Engineer: An arginine on a helix of the bacterial Clp protease adapter ClpS sits at the centre of the site facing this antibody Fv.

The target is: MDPIRTRTAGFSAATIAPERTDAPEVEDRAGHDRGWNVVVWNDPVNLMSYVVLVFRRIFGYSEEKATRLMLEVHHEGRSIVSTAPREKAEIDCYTLHRYALWATIERA

The starting Fv is: VH: QVQLQQWGAGLLKPSETLSLTCAVYGGSLSGYWWSWIRQPPGKGLEWIGEIYDSGDTFYNPSLKSRVTMSVDTSKNQFSLKVSSVTAADTAVYFCARPERFLGIFDVWGKGTTVTVSS VL: QSVLTQPPSASGTPGQRVSISCSGSSSNIGRGFVWWYQQLPGTAPKLLIFNNNQRPSGVPDRFSGSKSGTSASLAISGLRSEDEADYYCAAWDTGGVPGVFGTGTKVTVL

In silico complex, binder last:
Amino acid sequence: MDPIRTRTAGFSAATIAPERTDAPEVEDRAGHDRGWNVVVWNDPVNLMSYVVLVFRRIFGYSEEKATRLMLEVHHEGRSIVSTAPREKAEIDCYTLHRYALWATIERA
Amino acid sequence: QVQLQQWGAGLLKPSETLSLTCAVYGGSLSGYWWSWIRQPPGKGLEWIGEIYDSGDTFYNPSLKSRVTMSVDTSKNQFSLKVSSVTAADTAVYFCARPERFLGIFDVWGKGTTVTVSS
Amino acid sequence: QSVLTQPPSASGTPGQRVSISCSGSSSNIGRGFVWWYQQLPGTAPKLLIFNNNQRPSGVPDRFSGSKSGTSASLAISGLRSEDEADYYCAAWDTGGVPGVFGTGTKVTVL
């Protein structure tokens, strides 16, 4: 199936999209949508080619963009690889952890 | 629920090119990576490679020189070619979809038996 | 060398518990998550365990997974004749190859 609809069990508090249930709908309003950076930190154990693969696989980036971001991680110690509303940034960060990358989120 | 249907020639002679196609039903090919995995008789699974809807690919390094994958978004299909086959390429070939965010294979085709004769 | 090693076979009688080991390295199991597949004869593999120890809907709770260090284990309690199958572990490998499969274990029910 396509992306899993909201199921609070099995995901962190960052899970998305409500499922059709008896629970009240939650309205999303402008002004609650904050910009959050997803940051990947350098990890000397991971190969550069693996990091590029993960960026291409998770974000659908071109090889050129994924390589540029990987080189930022390698040379600068960190890179902002995505910016998104908080819920999406938390999901992206969780996903990066599942691919064994060191990642955090911070306000943009 | 996504389903995969696969087909292609099952009997080849040495040096021929294996060609298999996988069609995606119940969902879109777009936005996902699509994989081929093979299993020689009585042996374990071997990942061959994967392709994105853009045409971007990753190949198993041991097979890379002989493997080409393609995607046809208008037909919602993706394909595998393996050139210069030998008896070592005899296997059941599966198409599969990796889980988008977890890197596991959650949807598999039924398999196509490919035999390379002498 | 991205290889996950499993015993080639395991067996038990109905009702017994069977465990299957999966040995990896710090670049795969040691850093990430493990999956298990069940492959019944003549069929495609089916996801049995994901994220080390979680079961998809429809998988009985007599199947359990665990992970410690660079090794993982699948346990089948209350063994039944329909559990006769091949079992594969799998993991991501940060050493340069996406996805590695274990060598496979054939479970025989006696």
């Amino acid at each position: 199936m396509d992306p899993i609809r909201t199921r609070t069990a099995g995901f962190s508090a960052a899970t998305i999209a409500p499922e059709r249930t008896d629970a009240p709908e939650v309205e999303d309003r402008a002004g609650h949508d904050r910009g959050w950076n997803v940051v990947v930190w350098n990890d000397p154990v991971n190969l550069m080619s693996y990091v590029v693969l993960v960026f291409r696989r998770i974000f659908g980036y071109s090889e050129e963009k994924a390589t540029r971001l990987m080189l930022e991680v390698h040379h600068e110690g960190r890179s902002i690889v995505s910016t998104a509303p908080r819920e999406k940034a938390e999901i992206d960060c969780y996903t990066l952890h599942r691919y064994a990358l060191w990642a955090t989120i911070e306000r943009a | 629920q996504v389903q995969l249907q696969q087909w292609g020639a099952g009997l080849l002679k040495p040096s021929e090119t294996l060609s298999l196609t996988c069609a995606v039903y119940g969902g879109s090919l777009s936005g996902y990576w699509w994989s081929w995995i093979r299993q020689p008789p009585g042996k374990g699974l071997e990942w061959i490679g994967e392709i994105y809807d853009s045409g971007d690919t990753f190949y198993n390094p041991s097979l890379k020189s002989r493997v080409t994958m393609s995607v046809d978004t208008s037909k919602n299909q993706f394909s595998l070619k393996v050139s210069s086959v030998t008896a070592a390429d005899t296997a059941v070939y599966f198409c599969a979809r990796p889980e988008r965010f977890l890197g596991i294979f959650d949807v598999w085709g039924k398999g196509t038996t490919v035999t390379v004769s002498s | 060398q991205s290889v996950l090693t499993q015993p080639p076979s395991a067996s038990g009688t109905p009702g017994q518990r069977v465990s299957i080991s999966c040995s990896g390295s710090s670049s795969n199991i040691g850093r990430g998550f493990v999956w298990w597949y069940q492959q019944l004869p003549g069929t495609a593999p089916k996801l049995l365990i994901f994220n080390n120890n979680q079961r998809p809907s429809g998988v009985p709770d007599r199947f359990s997974g665990s992970k410690s260090g660079t090794s993982a284990s699948l346990a089948i309690s209350g063994l039944r004749s329909e559990d006769e199958a091949d079992y594969y572990c799998a993991a991501w490998d940060t050493g340069g190859v996406p996805g590695v499969f274990g060598t496979g274990t054939k479970v025989t029910v006696l």

How should I read the comparisons?

Analyst: Every structure and outcome here is a computed prediction, and none comes from an assay. Numbering is sequential along each chain. HC and LC mark the binder's heavy and light chains, and residues without either label belong to the target. That arginine, R57, forms a salt bridge with HC E50 and lies against HC W33, HC P98 and LC W92. Each candidate is compared with the parent, meaning the best design so far.

Engineer: HC R97, in CDR-H3, has no steady target contact. Does HC R97F leave predicted affinity intact?

Analyst: No, predicted affinity drops, and the parent stays. The candidate has no reliable binding pose, so contacts don't explain the loss.

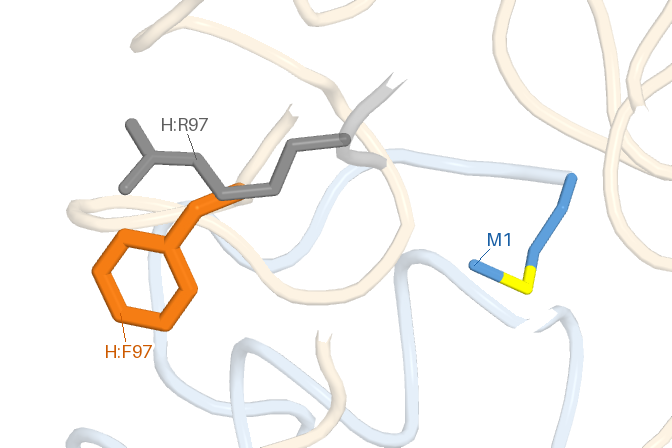
HC R97F is shown with target M1, with the old side chain gray, the new one orange and the target blue. Dashes in these pictures mark polar contacts in a single prediction; the text counts only contacts that most of the models share.

Engineer: HC Y52 in CDR-H2 grazes G60, and HC R100 in CDR-H3 has no stable partner. Assume HC Y52N and HC R100Y are introduced. Is binding predicted to drop?

Analyst: Yes, it's predicted to drop, so neither is kept. No dependable pose emerges, and the two effects can't be separated.

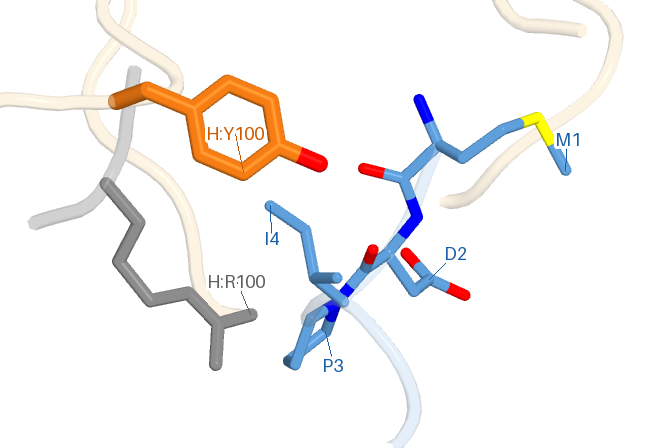
HC R100Y is overlaid beside target M1, D2, P3 and I4.

Engineer: HC D56 forms a salt bridge with R56, HC F58 lies against L53 and R56, HC P98 against R57, and LC T94 against Y50. Is a candidate with HC D56E, HC F58H, HC P98A and LC T94I predicted to bind more tightly or more loosely?

Analyst: More loosely, in the prediction, and the parent stands. Its placement is uncertain. A more polar ring and a smaller side chain may cover L53 and R57 less well, but no mutation is isolated.

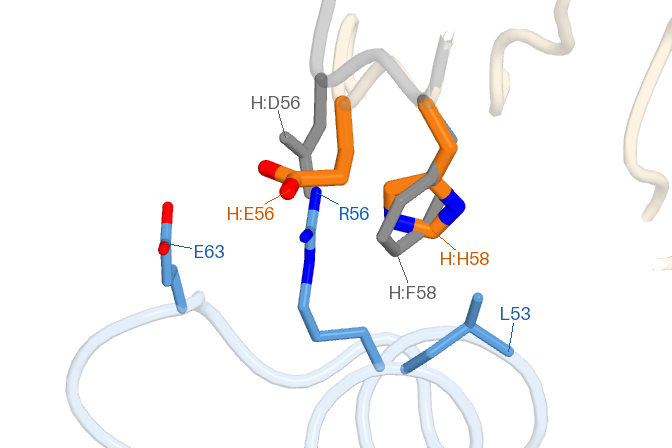
HC D56E and HC F58H are overlaid beside target L53, R56 and E63.

Engineer: HC R100 lacks a steady contact, HC F101 rests on T95, LC R31 in CDR-L1 on V45, and LC N51 in CDR-L2 on R98. Do HC R100V, HC F101H, LC R31N and LC N51D leave predicted affinity intact?

Analyst: No, predicted affinity actually rises greatly, and this becomes the parent. The pose shifts. HC V100 packs against R57 and makes a backbone hydrogen bond to Y99, while HC H101 stays on T95 and makes one to R98. LC N31 meets A100, and LC D51 adds a salt bridge to R98. Removing two arginines and adding an acid probably suits this arginine-rich surface, though the credit belongs to the set.

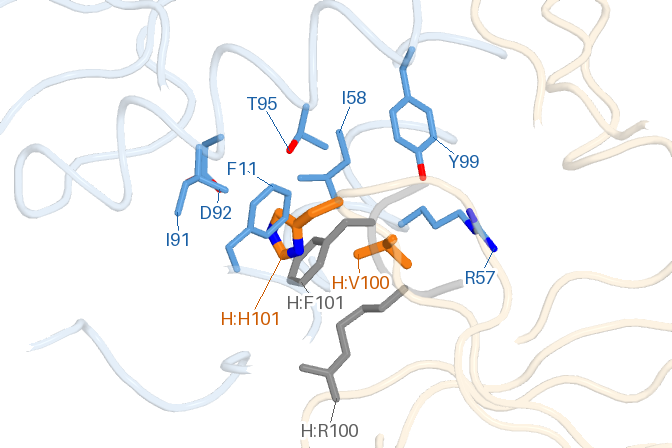
HC F101H and HC R100V appear with target residues including R57, I58, T95 and Y99.

Engineer: In this parent, neither HC Y52 nor LC Q54, in CDR-L2, holds a target contact. Assume HC Y52N and LC Q54K are introduced. Is binding predicted to drop?

Analyst: No, it's predicted to rise, and both carry forward. HC N52 just reaches R56 and LC K54 brushes Y94, too little to explain the gain. HC Y52N also appears in an earlier losing pair, so its companion mutation or the surrounding pose seems to matter.

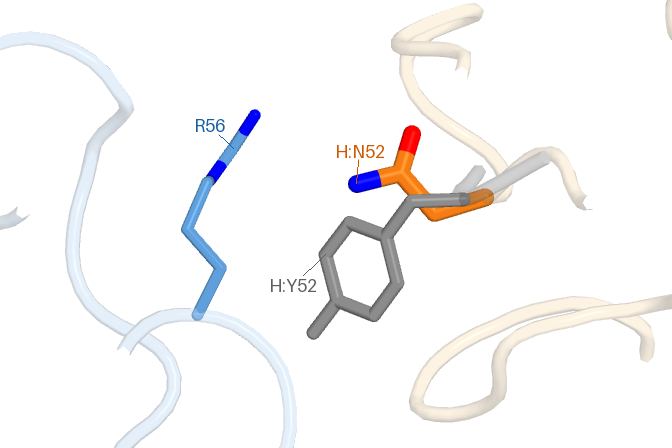
HC Y52N is overlaid beside target R56.

Engineer: HC W33, in CDR-H1, lies against R56 and R57, and LC N31 against A100. Relative to the parent, is HC W33E with LC N31D a tighter or a looser predicted binder?

Analyst: Far looser by prediction, so both are dropped. There is no trustworthy pose. An acid near arginines sounds attractive, but glutamate lacks the broad face that tryptophan offers them. That may be the cost, although LC N31D could contribute.

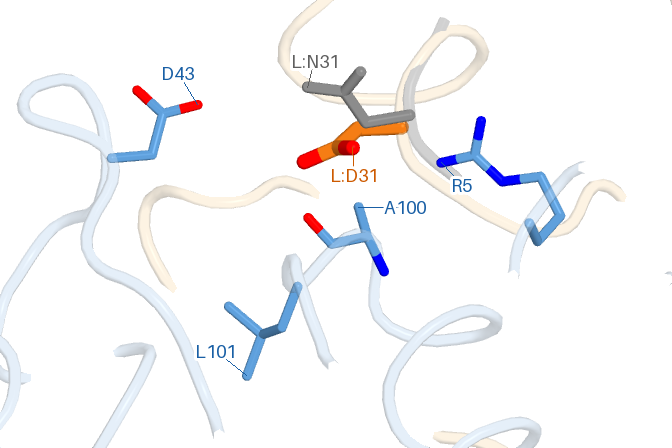
LC N31D is overlaid beside target R5, D43, A100 and L101.

Engineer: In CDR-H3, HC E99, HC L102 and HC F105 skim Y99, R98 and R57 respectively, while LC N31 sits on A100. Do HC E99K, HC L102R, HC F105Y and LC N31R leave predicted affinity intact?

Analyst: No, predicted affinity falls steeply, and the parent stays. The candidate can't be placed with confidence. Three of these mutations make the binder more positive, which plausibly works against it near R57 and R98.

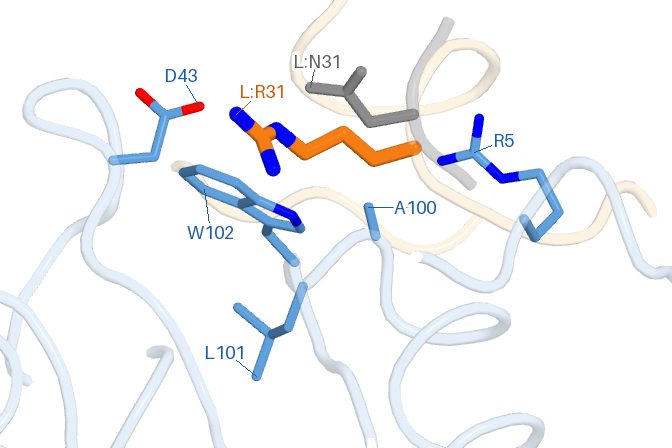
LC N31R is overlaid beside target R5, D43, A100, L101 and W102.

Engineer: HC E50 pairs with R57, and HC G103 grazes Y99. LC F33 covers Y94, H97 and R98, while LC W92 covers Y50, R57 and Y99. Assume HC E50W, HC G103T, LC F33W and LC W92V are introduced. Is binding predicted to drop?

Analyst: Yes, it's predicted to drop sharply, and none is kept. No reliable pose results. Replacing the charged partner of R57 with a bulky neutral ring is a likely cause, but any of the other three could share the blame.

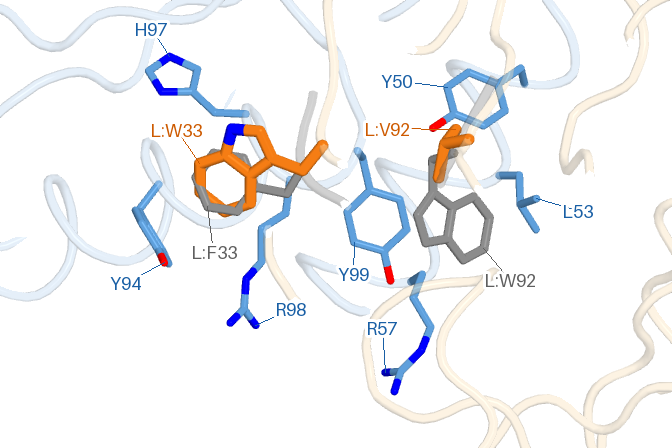
LC W92V and LC F33W appear with target Y50, L53, R57, Y94, H97, R98 and Y99.

Engineer: HC V100 contacts R57 and hydrogen bonds to Y99, and LC N31 rests on A100. HC L102 only brushes R98, as LC D93 does Y50. Is a candidate with HC V100K, HC L102Q, LC N31D and LC D93Y predicted to be tighter or looser?

Analyst: Much looser, as computed, so the parent holds. Its pose is unresolved. Lysine would bring a positive charge to where valine meets R57, so repulsion is one possible reason.

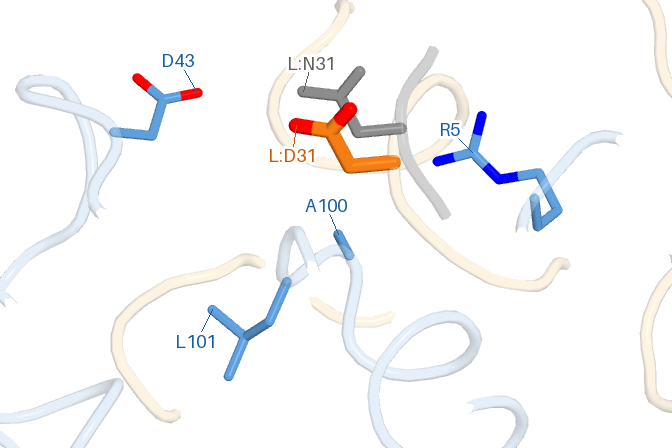
An overlay shows LC N31D with target R5, D43, A100 and L101.

Engineer: Take just HC V100, on R57 and Y99, and LC N31, on A100. Do HC V100K and LC N31F leave predicted affinity intact?

Analyst: No, predicted affinity drops heavily, and both are discarded. Again no pose is convincing. Both candidates with HC V100K lose, which fits a preference for a compact, uncharged residue there. Both also replace LC N31, however, so the two positions remain entangled.

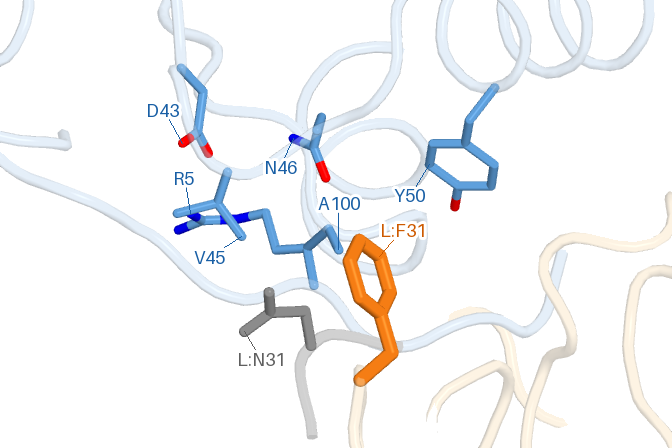
LC N31F appears with target R5, D43, V45, N46, Y50 and A100.

Engineer: LC D51 lies against R98 and forms a salt bridge with it, while LC G95 in CDR-L3 skims V45 and L47. Assume LC D51E and LC G95S are introduced. Is binding predicted to drop?

Analyst: Yes, it's predicted to drop, leaving the parent in place. LC E51 keeps both interactions with R98 and adds packing and a hydrogen bond with Y94, and LC S95 keeps the same faint contacts. Elsewhere, HC W33 loses R56. The longer acid or the added serine may nudge the Fv, so that a local gain costs packing across the interface.

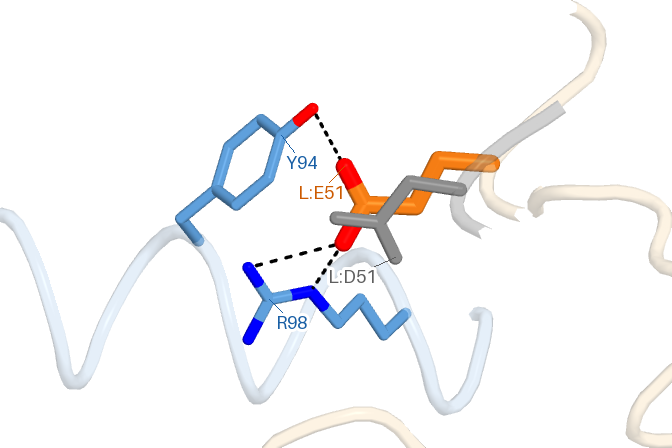
LC D51E appears with target Y94 and R98.

Engineer: LC W92, in CDR-L3, presses against Y50, R57 and Y99. Relative to the parent, is LC W92A a tighter or a looser predicted binder?

Analyst: Tighter, by prediction, and it becomes the parent. LC A92 retains only Y99. However, HC H101 gains I58, and LC P98 trades Y50 for R57. This mutation comes alone, so it earns the credit. Removing the large ring probably lets neighbouring loops settle better against the target. It also suggests that losing this tryptophan is not in itself the trouble in the candidate containing LC W92V.

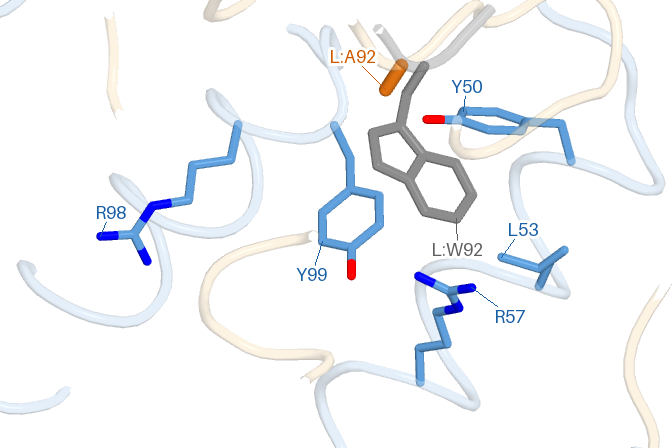
LC W92A appears with target Y50, L53, R57, R98 and Y99.

Engineer: LC S27, in CDR-L1, just reaches A100. Does LC S27P leave predicted affinity intact?

Analyst: Yes, predicted affinity is about the same, and the parent is retained. Proline lightly touches V45 and A100, so this edge position seems to contribute little with either residue.

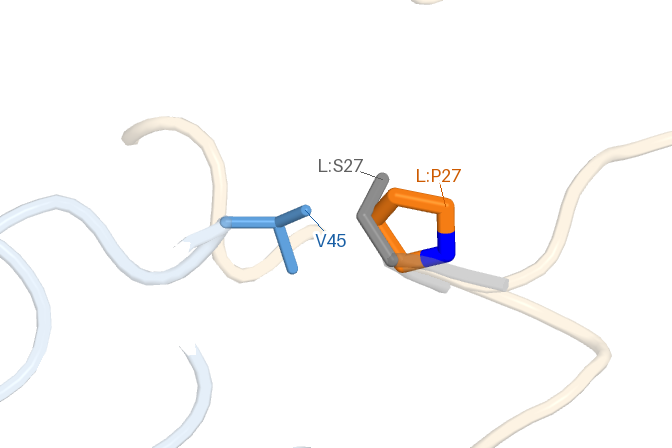
LC S27P appears with target V45.

Engineer: LC T94 hydrogen bonds to N46, pairs backbones with L47, and nestles against N46, Y50 and A100. LC P98 rests on L53 and R57. HC L102 grazes R98, and LC G96 grazes L47 and Y50. Assume HC L102G, LC T94N, LC G96L and LC P98A are introduced. Is binding predicted to drop?

Analyst: Yes, it's predicted to drop a long way, so none carries forward. The pose moves. LC N94 keeps most of threonine's contacts and adds a hydrogen bond to the A100 backbone, while HC G102 and LC L96 touch only faintly. LC A98 has no steady contact, HC W47 loses L53, and HC W33 and HC D56 lose their packing against R56. Changing glycines and a proline may reshape the loops and weaken the hold on that helix.

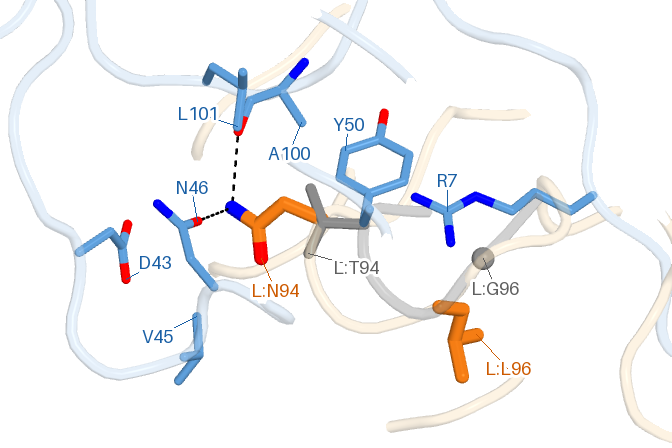
LC T94N and LC G96L are overlaid beside target residues including V45, N46, Y50 and A100.

Engineer: HC E50 has its salt bridge to R57, and LC V97 brushes Y50. Is HC E50L with LC V97M predicted to be tighter or looser than the parent?

Analyst: Far looser in the prediction, and the parent stays. No credible pose appears. Leucine can't balance the charge of R57, and both candidates lacking this acid lose badly. That points to the salt bridge, though neither isolates it.

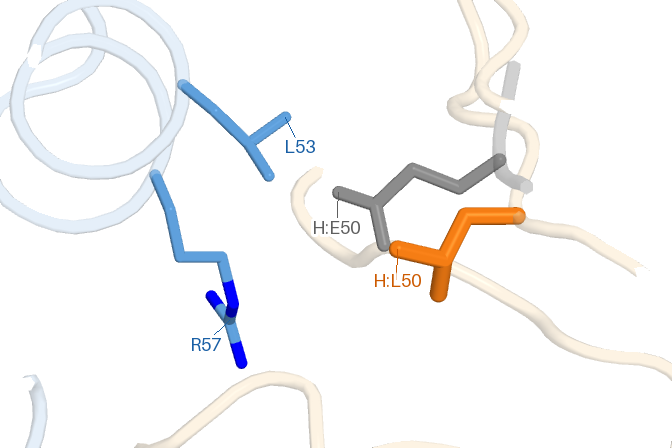
HC E50L appears with target L53 and R57.

Engineer: HC D56 lies against R56 in a salt bridge, but is also near the like charge of E63. LC N28 skims A100. Do HC D56G and LC N28I leave predicted affinity intact?

Analyst: No, predicted affinity falls greatly, and neither is kept. The pose is uncertain. Pairing with R56 may be worth more than relief from E63, though LC N28I could also disturb CDR-L1.

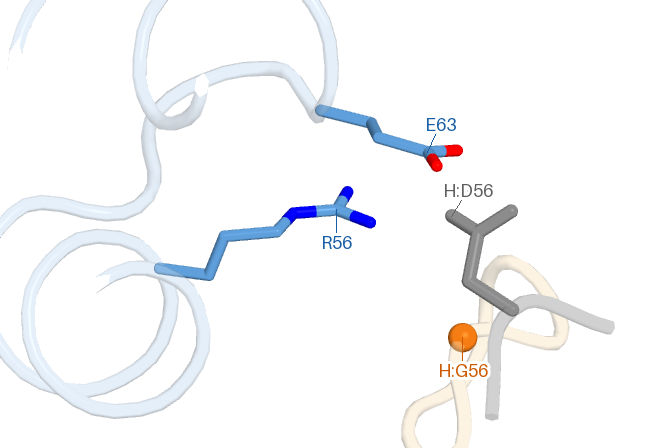
HC D56G is overlaid beside target R56 and E63.

Engineer: Which design ranks best overall?

Analyst: The one carrying HC Y52N, HC R100V, HC F101H, LC R31N, LC N51D, LC Q54K and LC W92A. It is predicted to bind far better than the start, and its modelled interface is confident.

Its sequence is: VH: QVQLQQWGAGLLKPSETLSLTCAVYGGSLSGYWWSWIRQPPGKGLEWIGEINDSGDTFYNPSLKSRVTMSVDTSKNQFSLKVSSVTAADTAVYFCARPEVHLGIFDVWGKGTTVTVSS VL: QSVLTQPPSASGTPGQRVSISCSGSSSNIGNGFVWWYQQLPGTAPKLLIFDNNKRPSGVPDRFSGSKSGTSASLAISGLRSEDEADYYCAAADTGGVPGVFGTGTKVTVL

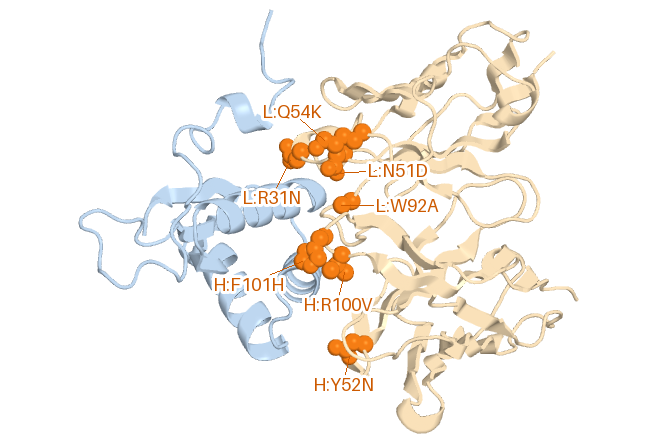
The final complex shows the target in pale blue and the binder in pale orange, with side chains that differ from the start as orange spheres.

Engineer: What does this target want from a binder?

Analyst: The predictions favor an acid for each of three arginines: HC E50 for R57, HC D56 for R56 and LC D51 for R98. Aromatic faces surround those pairs, with HC W33, HC F58 and the framework's HC W47 along the helix bearing L53, R56 and R57, and LC F33 and LC W35 against R98.

They also favor compact residues close in: HC P98, HC V100 and LC P98 on R57, LC A92 on Y99, and neutral LC N31 on A100. Hydrogen bonds tie HC V100 to Y99, HC H101 to R98, LC K54 to Y94, and LC T94 to the loop at N46 and L47.

They disfavor added positive charge in CDR-H3, loss of the acids or aromatic cover around R56 and R57, and tryptophan in place of LC A92. Only that last preference rests on a lone mutation, and the others are inferred from mutations made together.